Scientist: The target is a bacterial transcriptional repressor, or possibly one domain of it: MALSDTAAQQRLRDAGLRVTVQRTRVLEALAERPHASADLVFTGIRDTLPGIALATVHGILNDLTDAAVVQRVNLPDVGSALYELPSDDNHHHLQCVSCGRVEDVACAVGAAPCLHPSHDHGMRILEAAVTYRALCHECERNGNG

The starting design is a 71-residue minibinder: PSPEMRAAALAIAEEVLKDPKIKPEEALRRIMTAMEERGFEKELIDMVLNTVMEYLDWGDVIAELKRRLLQ

In silico complex, binder last:
């Protein structure tokens, strides 16, 4: 689902961030392709923003994550962070353990995992996230297990 | 770069950005093309393009370019 230029700008203003062309285009890129690494975002915007550096894209994603405009998703066995726009729906991630393909899945009420750990060890719980490890159809068909 | 090259770079950006309705992508393309055709160094071209991308308002871009190029 595409994010309009006006909607992207409003997200930045609501977070108290200066609105820039660079930040706006990063948000639009993530709307088009969630679970994107910084490299993938850079590749998606470099032709329309000539002169932008990969290091700048990393800095933008870090700033946007710190401001909660973007959500960083760290998955097992993935060497780089993935990014997505926050959503109001509660969703989880499926990761193919063979090829690394990542998909969103809606939270299935009644089958939800435990949201409270059995022991908090004196820590304040800020969030809980679920990642399902799976095999995609292509990898299962090819005999990868 | 020389003072003449810096003033020429600013003039290119001013000419392209005087259109208040120009879209950022088209502005960047026109500035880049004009600077490449005139033989500007990549580092200066990138600095000008990045300044355009750091603002949403063309007036703010021109003010910042004047600061970076003429000072």
């Amino acid at each position: 689902m595409a994010l309009s230029d006006t909607a992207a700008q409003q997200r930045l203003r609501d977070a108290g961030l200066r609105v820039t062309v660079q930040r706006t285009r990063v948000l639009e890129a993530l709307a088009e392709r969630p679970h994107a690494s910084a490299d993938l975002v850079f590749t998606g915007i470099r032709d329309t923003l000539p002169g932008i550096a990969l290091a700048t894209v990393h800095g933008i994603l870090n700033d946007l994550t710190d401001a909660a405009v973007v959500q960083r998703v760290n998955l097992p066995d993935v060497g780089s962070a993935l990014y997505e726009l926050p959503s109001d729906d509660n969703h989880h991630h499926l990761q193919c353990v063979s090829c690394g393909r990542v998909e969103d899945v809606a939270c299935a009420v009644g089958a939800a995992p435990c949201l409270h750990p059995s022991h908090d060890h004196g820590m304040r719980i800020l969030e809980a996230a679920v990642t399902y490890r799976a095999l995609c159809h292509e990898c299962e068909r090819n005999g990868n297990g | 770069p020389s003072p003449e090259m810096r003033a020429a770079a600013l003039a290119i950006a001013e000419e392209v950005l005087k259109d208040p309705k120009i879209k950022p992508e088209e502005a960047l393309r026109r500035i880049m093309t004009a600077m490449e055709e005139r033989g500007f160094e990549k580092e200066l071209i990138d600095m000008v393009l990045n300044t355009v991308m750091e603002y949403l308002d063309w007036g703010d871009v021109i003010a910042e370019l004047k600061r970076r190029l003429l000072q």

Where do they meet?

Colleague: The target offers helical residues D5, Q9, V21, Q22, T24, R25 and T48, plus loop stretches R18 to T20 and L49 to I52. The binder faces this site with helices 2 and 3 and the following loop. All structures and binding outcomes here are computed, not measured.

Scientist: What does V61->A do? That valine, in the binder's helix 4, makes no lasting target contact.

Colleague: The design ranks far better and becomes the baseline. Alanine makes no lasting contact either, so the interface offers no explanation. Perhaps the binder's own helices settle differently.

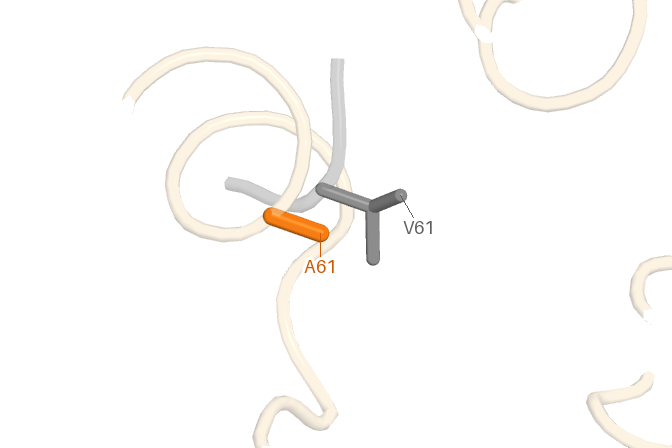
V61->A, with the old side chain gray and the new one orange; target residues, blue in these close-ups, are too distant to appear. The close-ups each come from a single predicted structure, whose polar contacts are dashed; the text goes by what most predictions agree on, which may be fewer bonds.

Scientist: And M5->E/Y55->H? M5, in helix 1, has no stable target contact, while loop residue Y55 grazes the target's R18, T20 and V21.

Colleague: This ranks better, and both substitutions enter the baseline. Their contacts are essentially unchanged, though the binder's M53 now rests against target V21. Neither substitution can be credited individually.

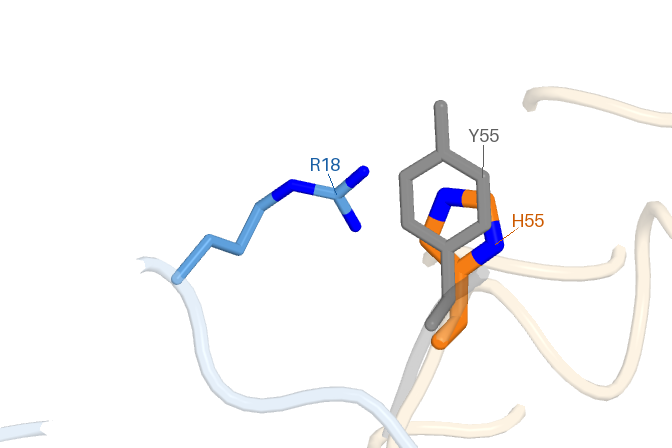
Y55->H beside target R18.

Scientist: What about M53->W, in helix 3? The methionine forms backbone-to-backbone hydrogen bonds with target V21 and Q22, and nestles among those residues, L49 and I52.

Colleague: It ranks far worse. No reliable bound arrangement emerges, probably because a rigid indole cannot fit where flexible methionine does.

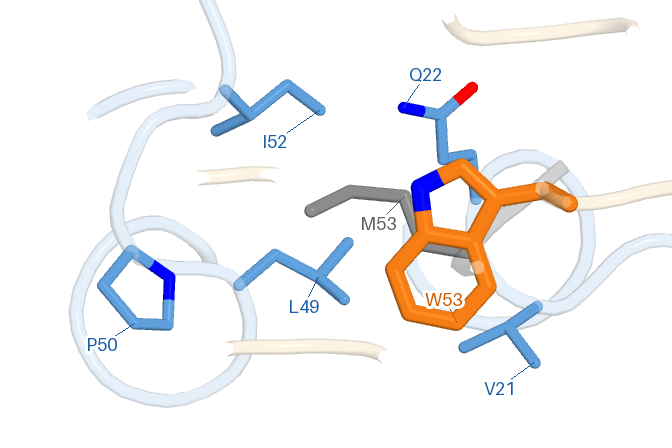
M53->W with target V21, Q22, L49, P50 and I52.

Scientist: Take E25->R/E54->K. In helix 2, E25 makes a salt bridge with target R25 and leans on T48. In helix 3, E54 hydrogen-bonds through its backbone to target R18.

Colleague: The pair is expected to hurt badly, and the binder's placement becomes uncertain. Positive charges near target arginines plausibly cause repulsion, but the two effects cannot be separated.

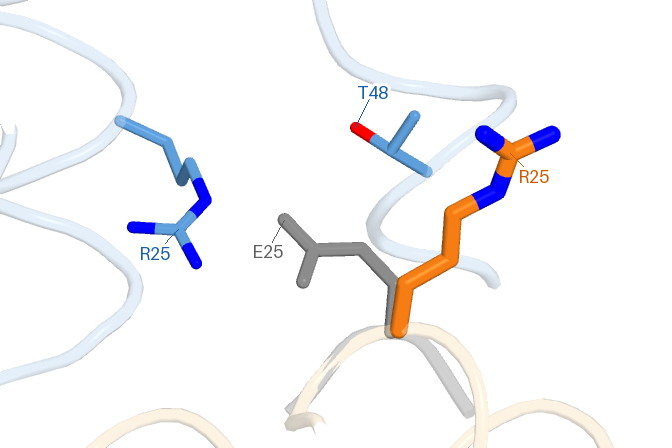
E25->R near target R25 and T48, with the variant overlaid on the earlier design's pose.

Scientist: How does L49->A fare? The binder's L49, in helix 3, lies against target P50.

Colleague: Far worse than the baseline, with no dependable docking. Alanine is probably too short to preserve the nonpolar contact with the proline ring.

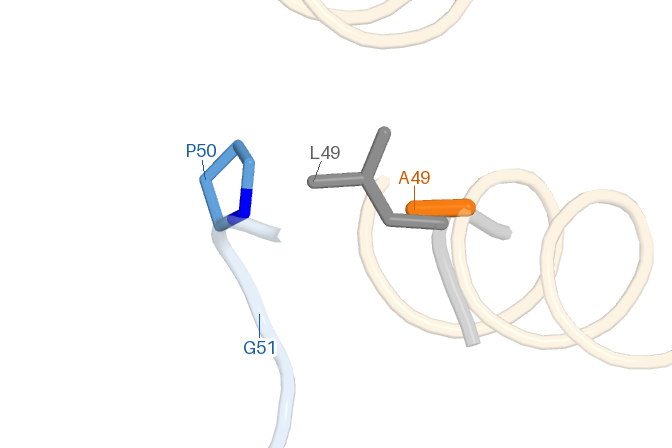
Binder substitution L49->A near target P50 and G51.

Scientist: Suppose E25->D shortens the side chain that meets target R25 and T48?

Colleague: That ranks worse. Aspartate keeps the salt bridge but loses T48, suggesting that reach matters alongside charge.

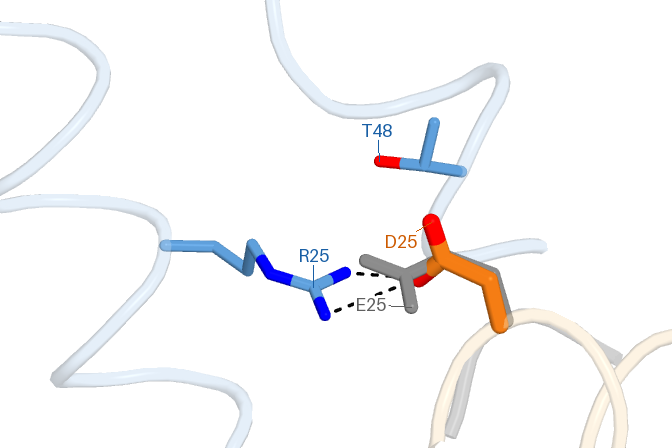
E25->D with target R25 and T48.

Scientist: And E25->V, at that same contact with target R25 and T48?

Colleague: Valine is also expected to hurt. It keeps T48 but cannot form the salt bridge, and a new backbone hydrogen bond between binder H55 and target V21 does not compensate. Glutamate seems to suit this spot because it supplies both charge and packing.

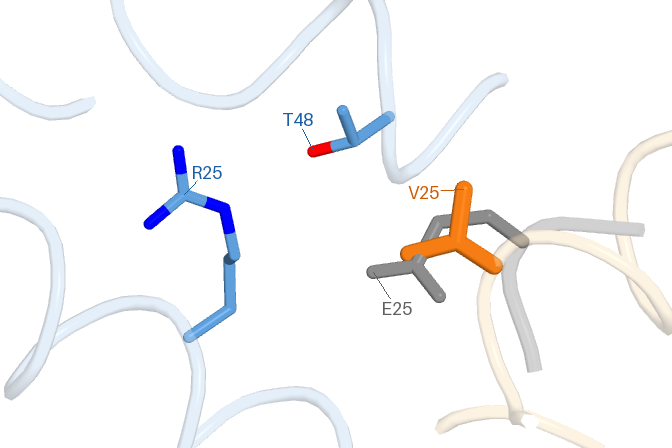
E25->V with target R25 and T48.

Scientist: What if L49->F puts an aromatic ring where the binder's leucine touches target P50?

Colleague: The design ranks far worse and has no trustworthy bound position. Given the alanine result, I infer that size and shape matter here, beyond being nonpolar.

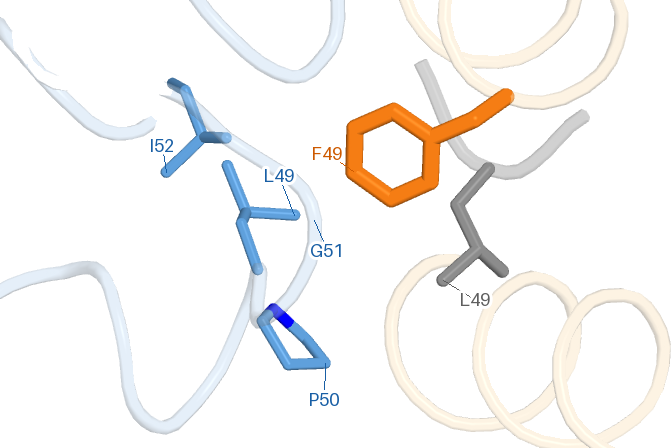
Binder substitution L49->F with target L49, P50, G51 and I52.

Scientist: Consider N50->P/M53->F. In helix 3, N50 hydrogen-bonds to target Q22 and the G51 backbone, while M53 sits among target V21, Q22, L49 and I52.

Colleague: Together they rank far worse, leaving the complex poorly defined. Proline removes the hydrogen-bonding amide and may distort the helix, while phenylalanine may crowd the site. Either could be responsible.

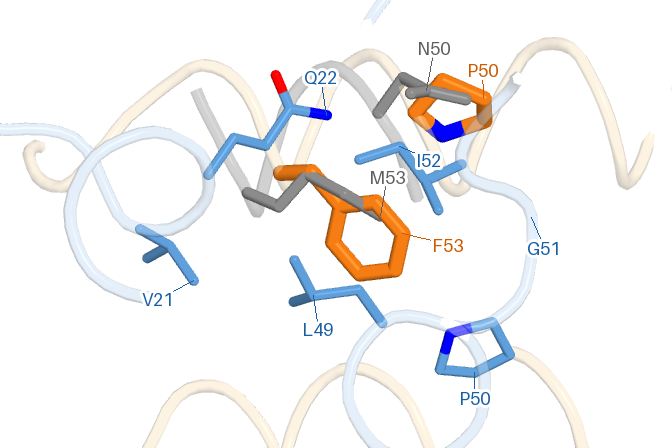
N50->P/M53->F with target V21, Q22, L49, P50, G51 and I52.

Scientist: How about E25->Q/M53->F? That changes the glutamate paired with target R25 and the methionine between target V21 and I52.

Colleague: It is expected to hurt severely, and no convincing complex forms in the model. Glutamine lacks the charge for a salt bridge, but with phenylalanine also present, its own cost is unknown.

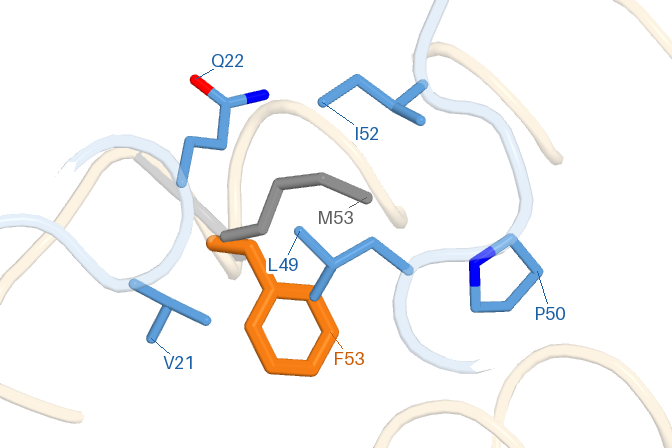
M53->F near target V21, Q22, L49, P50 and I52, with the variant overlaid on the earlier design's pose.

Scientist: What happens with L56->W? This loop leucine touches target Q9 and V19.

Colleague: The design ranks better and takes over as the baseline. Tryptophan keeps those contacts and extends to target D5, T20, V21 and T24, while binder H55 gains a backbone hydrogen bond with V21. The broad ring likely covers surface that leucine leaves exposed.

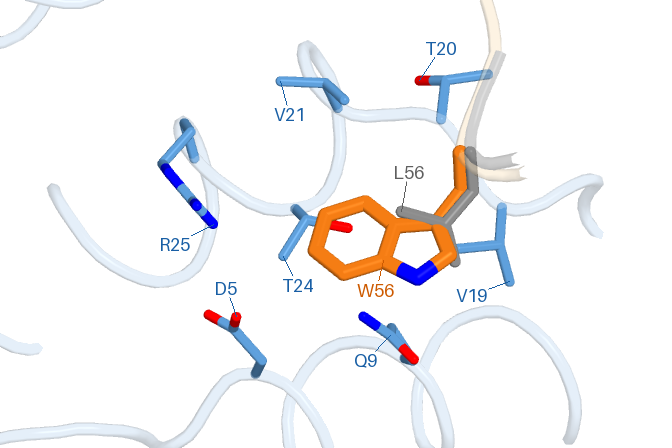
L56->W with target D5, Q9, V19, T20, V21, T24 and R25.

Scientist: And M53->Q, replacing the methionine that contacts target V21, Q22, L49 and I52?

Colleague: The ranking is about level, so the baseline keeps methionine. Glutamine retains the backbone bonds and packing with target Q22 and L49, but gives up packing with V21 and I52. It adds hydrogen bonds to Q22 and the P50 backbone, and binder N50 also bonds to Q22. Polar contacts apparently offset the lost packing, with a similarly slender side chain.

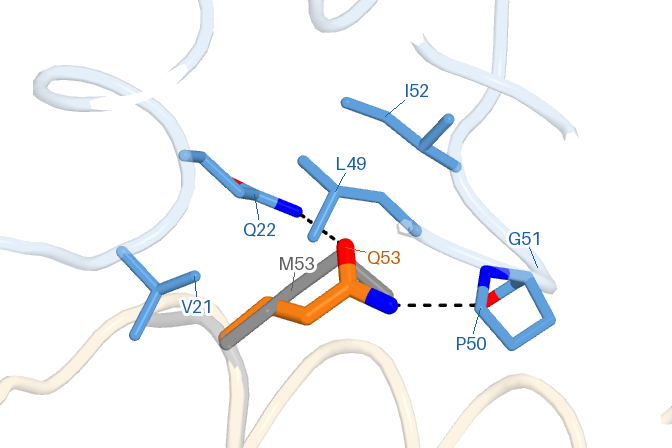
M53->Q with target V21, Q22, L49, P50, G51 and I52.

Scientist: What does L49->R do to the binder's contact with target P50?

Colleague: The result ranks far worse. Arginine hydrogen-bonds to the P50 backbone and touches G51, but neighboring contacts disappear: binder L28 with P50, N50 with G51, and M53 with V21. The long, charged side chain seems to disrupt a fit that leucine supports.

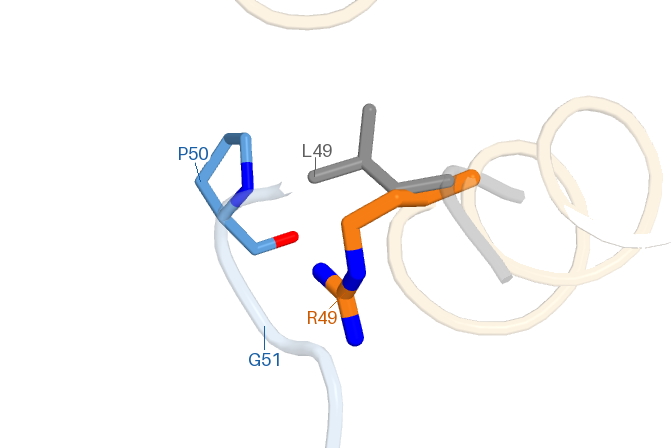
Binder substitution L49->R with target P50 and G51.

Scientist: Take D46->S/E54->L, both in helix 3. D46 only brushes target G51, and E54 has that backbone bond to target R18.

Colleague: These are expected to hurt considerably, although both contacts survive. Binder W56 picks up target R25 but loses T20, and M53 loses its packing with V21. Removing negative charge near an arginine-bearing site may matter, but the contacts give no clear cause.

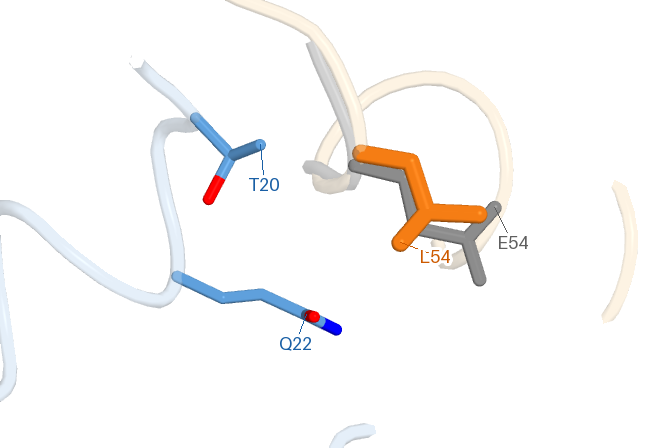
E54->L near target T20 and Q22.

Scientist: And H55->M? The loop histidine forms a backbone-to-backbone hydrogen bond with target V21.

Colleague: It makes little difference to the ranking, and histidine stays. The bond persists, though binder M53 loses its packing with V21. A contact made through the backbone plausibly tolerates different side chains.

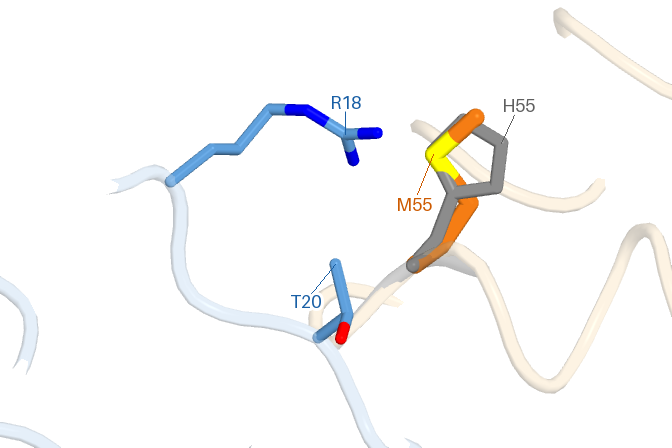
H55->M near target R18 and T20.

Scientist: What about M53->F alone, in methionine's niche among target V21, Q22, L49 and I52?

Colleague: It ranks far worse. Phenylalanine preserves the backbone bonds and most of the packing but loses I52. As with tryptophan, a rigid ring seems the wrong shape. It could also account for the earlier pairs containing it, leaving N50->P and E25->Q unresolved.

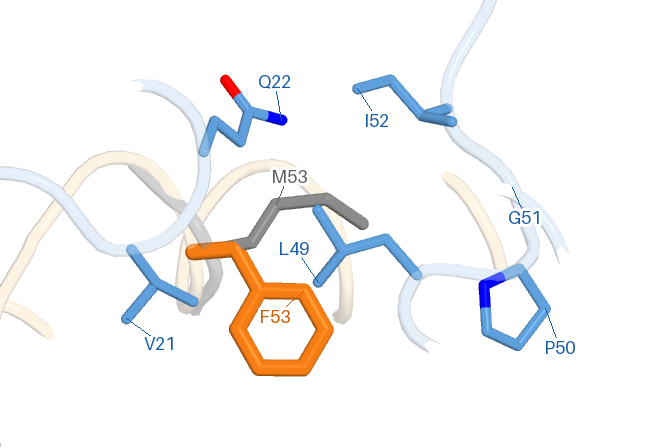
M53->F with target V21, Q22, L49, P50, G51 and I52.

Scientist: And D46->Q/M53->K? D46 lightly touches target G51, and M53 occupies that same niche.

Colleague: The design ranks far worse, with no secure placement on the target. Lysine is flexible, but partly burying its charge could be costly. The substitution at 46 may contribute too.

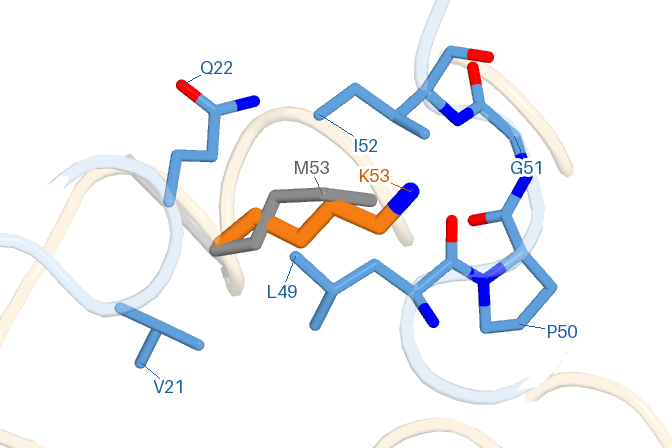
M53->K near target V21, Q22, L49, P50, G51 and I52, with the variant overlaid on the earlier design's pose.

Scientist: Which design is best overall?

Colleague: The one carrying M5->E/Y55->H/L56->W/V61->A, which ranks far better than the start and has a confidently predicted interface: PSPEERAAALAIAEEVLKDPKIKPEEALRRIMTAMEERGFEKELIDMVLNTVMEHWDWGDAIAELKRRLLQ

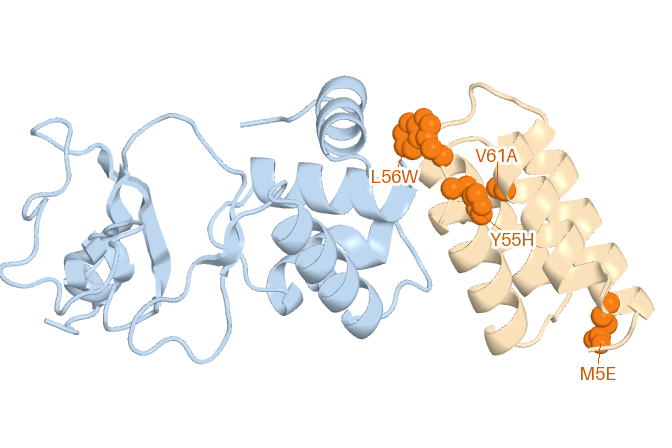
The final complex, with the target pale blue, the binder pale orange and side chains that differ from the start as orange spheres.

Scientist: So what does this target want from a binder?

Colleague: The predictions favor nonpolar cover for target P50, supplied by binder L28, M32 and L49, with leucine preferred at 49. Position 53 needs a slender, neutral side chain, methionine or glutamine. Glutamate at 25 reaches both target R25 and T48, and tryptophan at 56 spreads across the surface around target V19 to T24.

Binder N50 hydrogen-bonds to target G51, while the backbone from 53 to 55 engages target R18, V21 and Q22. Binder P24 and W58 also cover V21. Away from the interface, alanine is favored over valine at 61.

The predictions argue against aromatic rings at 49 or 53, alanine or arginine at 49, and shortening the glutamate at 25. Removing the acids at 46 and 54 also looks risky, though that evidence comes only from combined substitutions.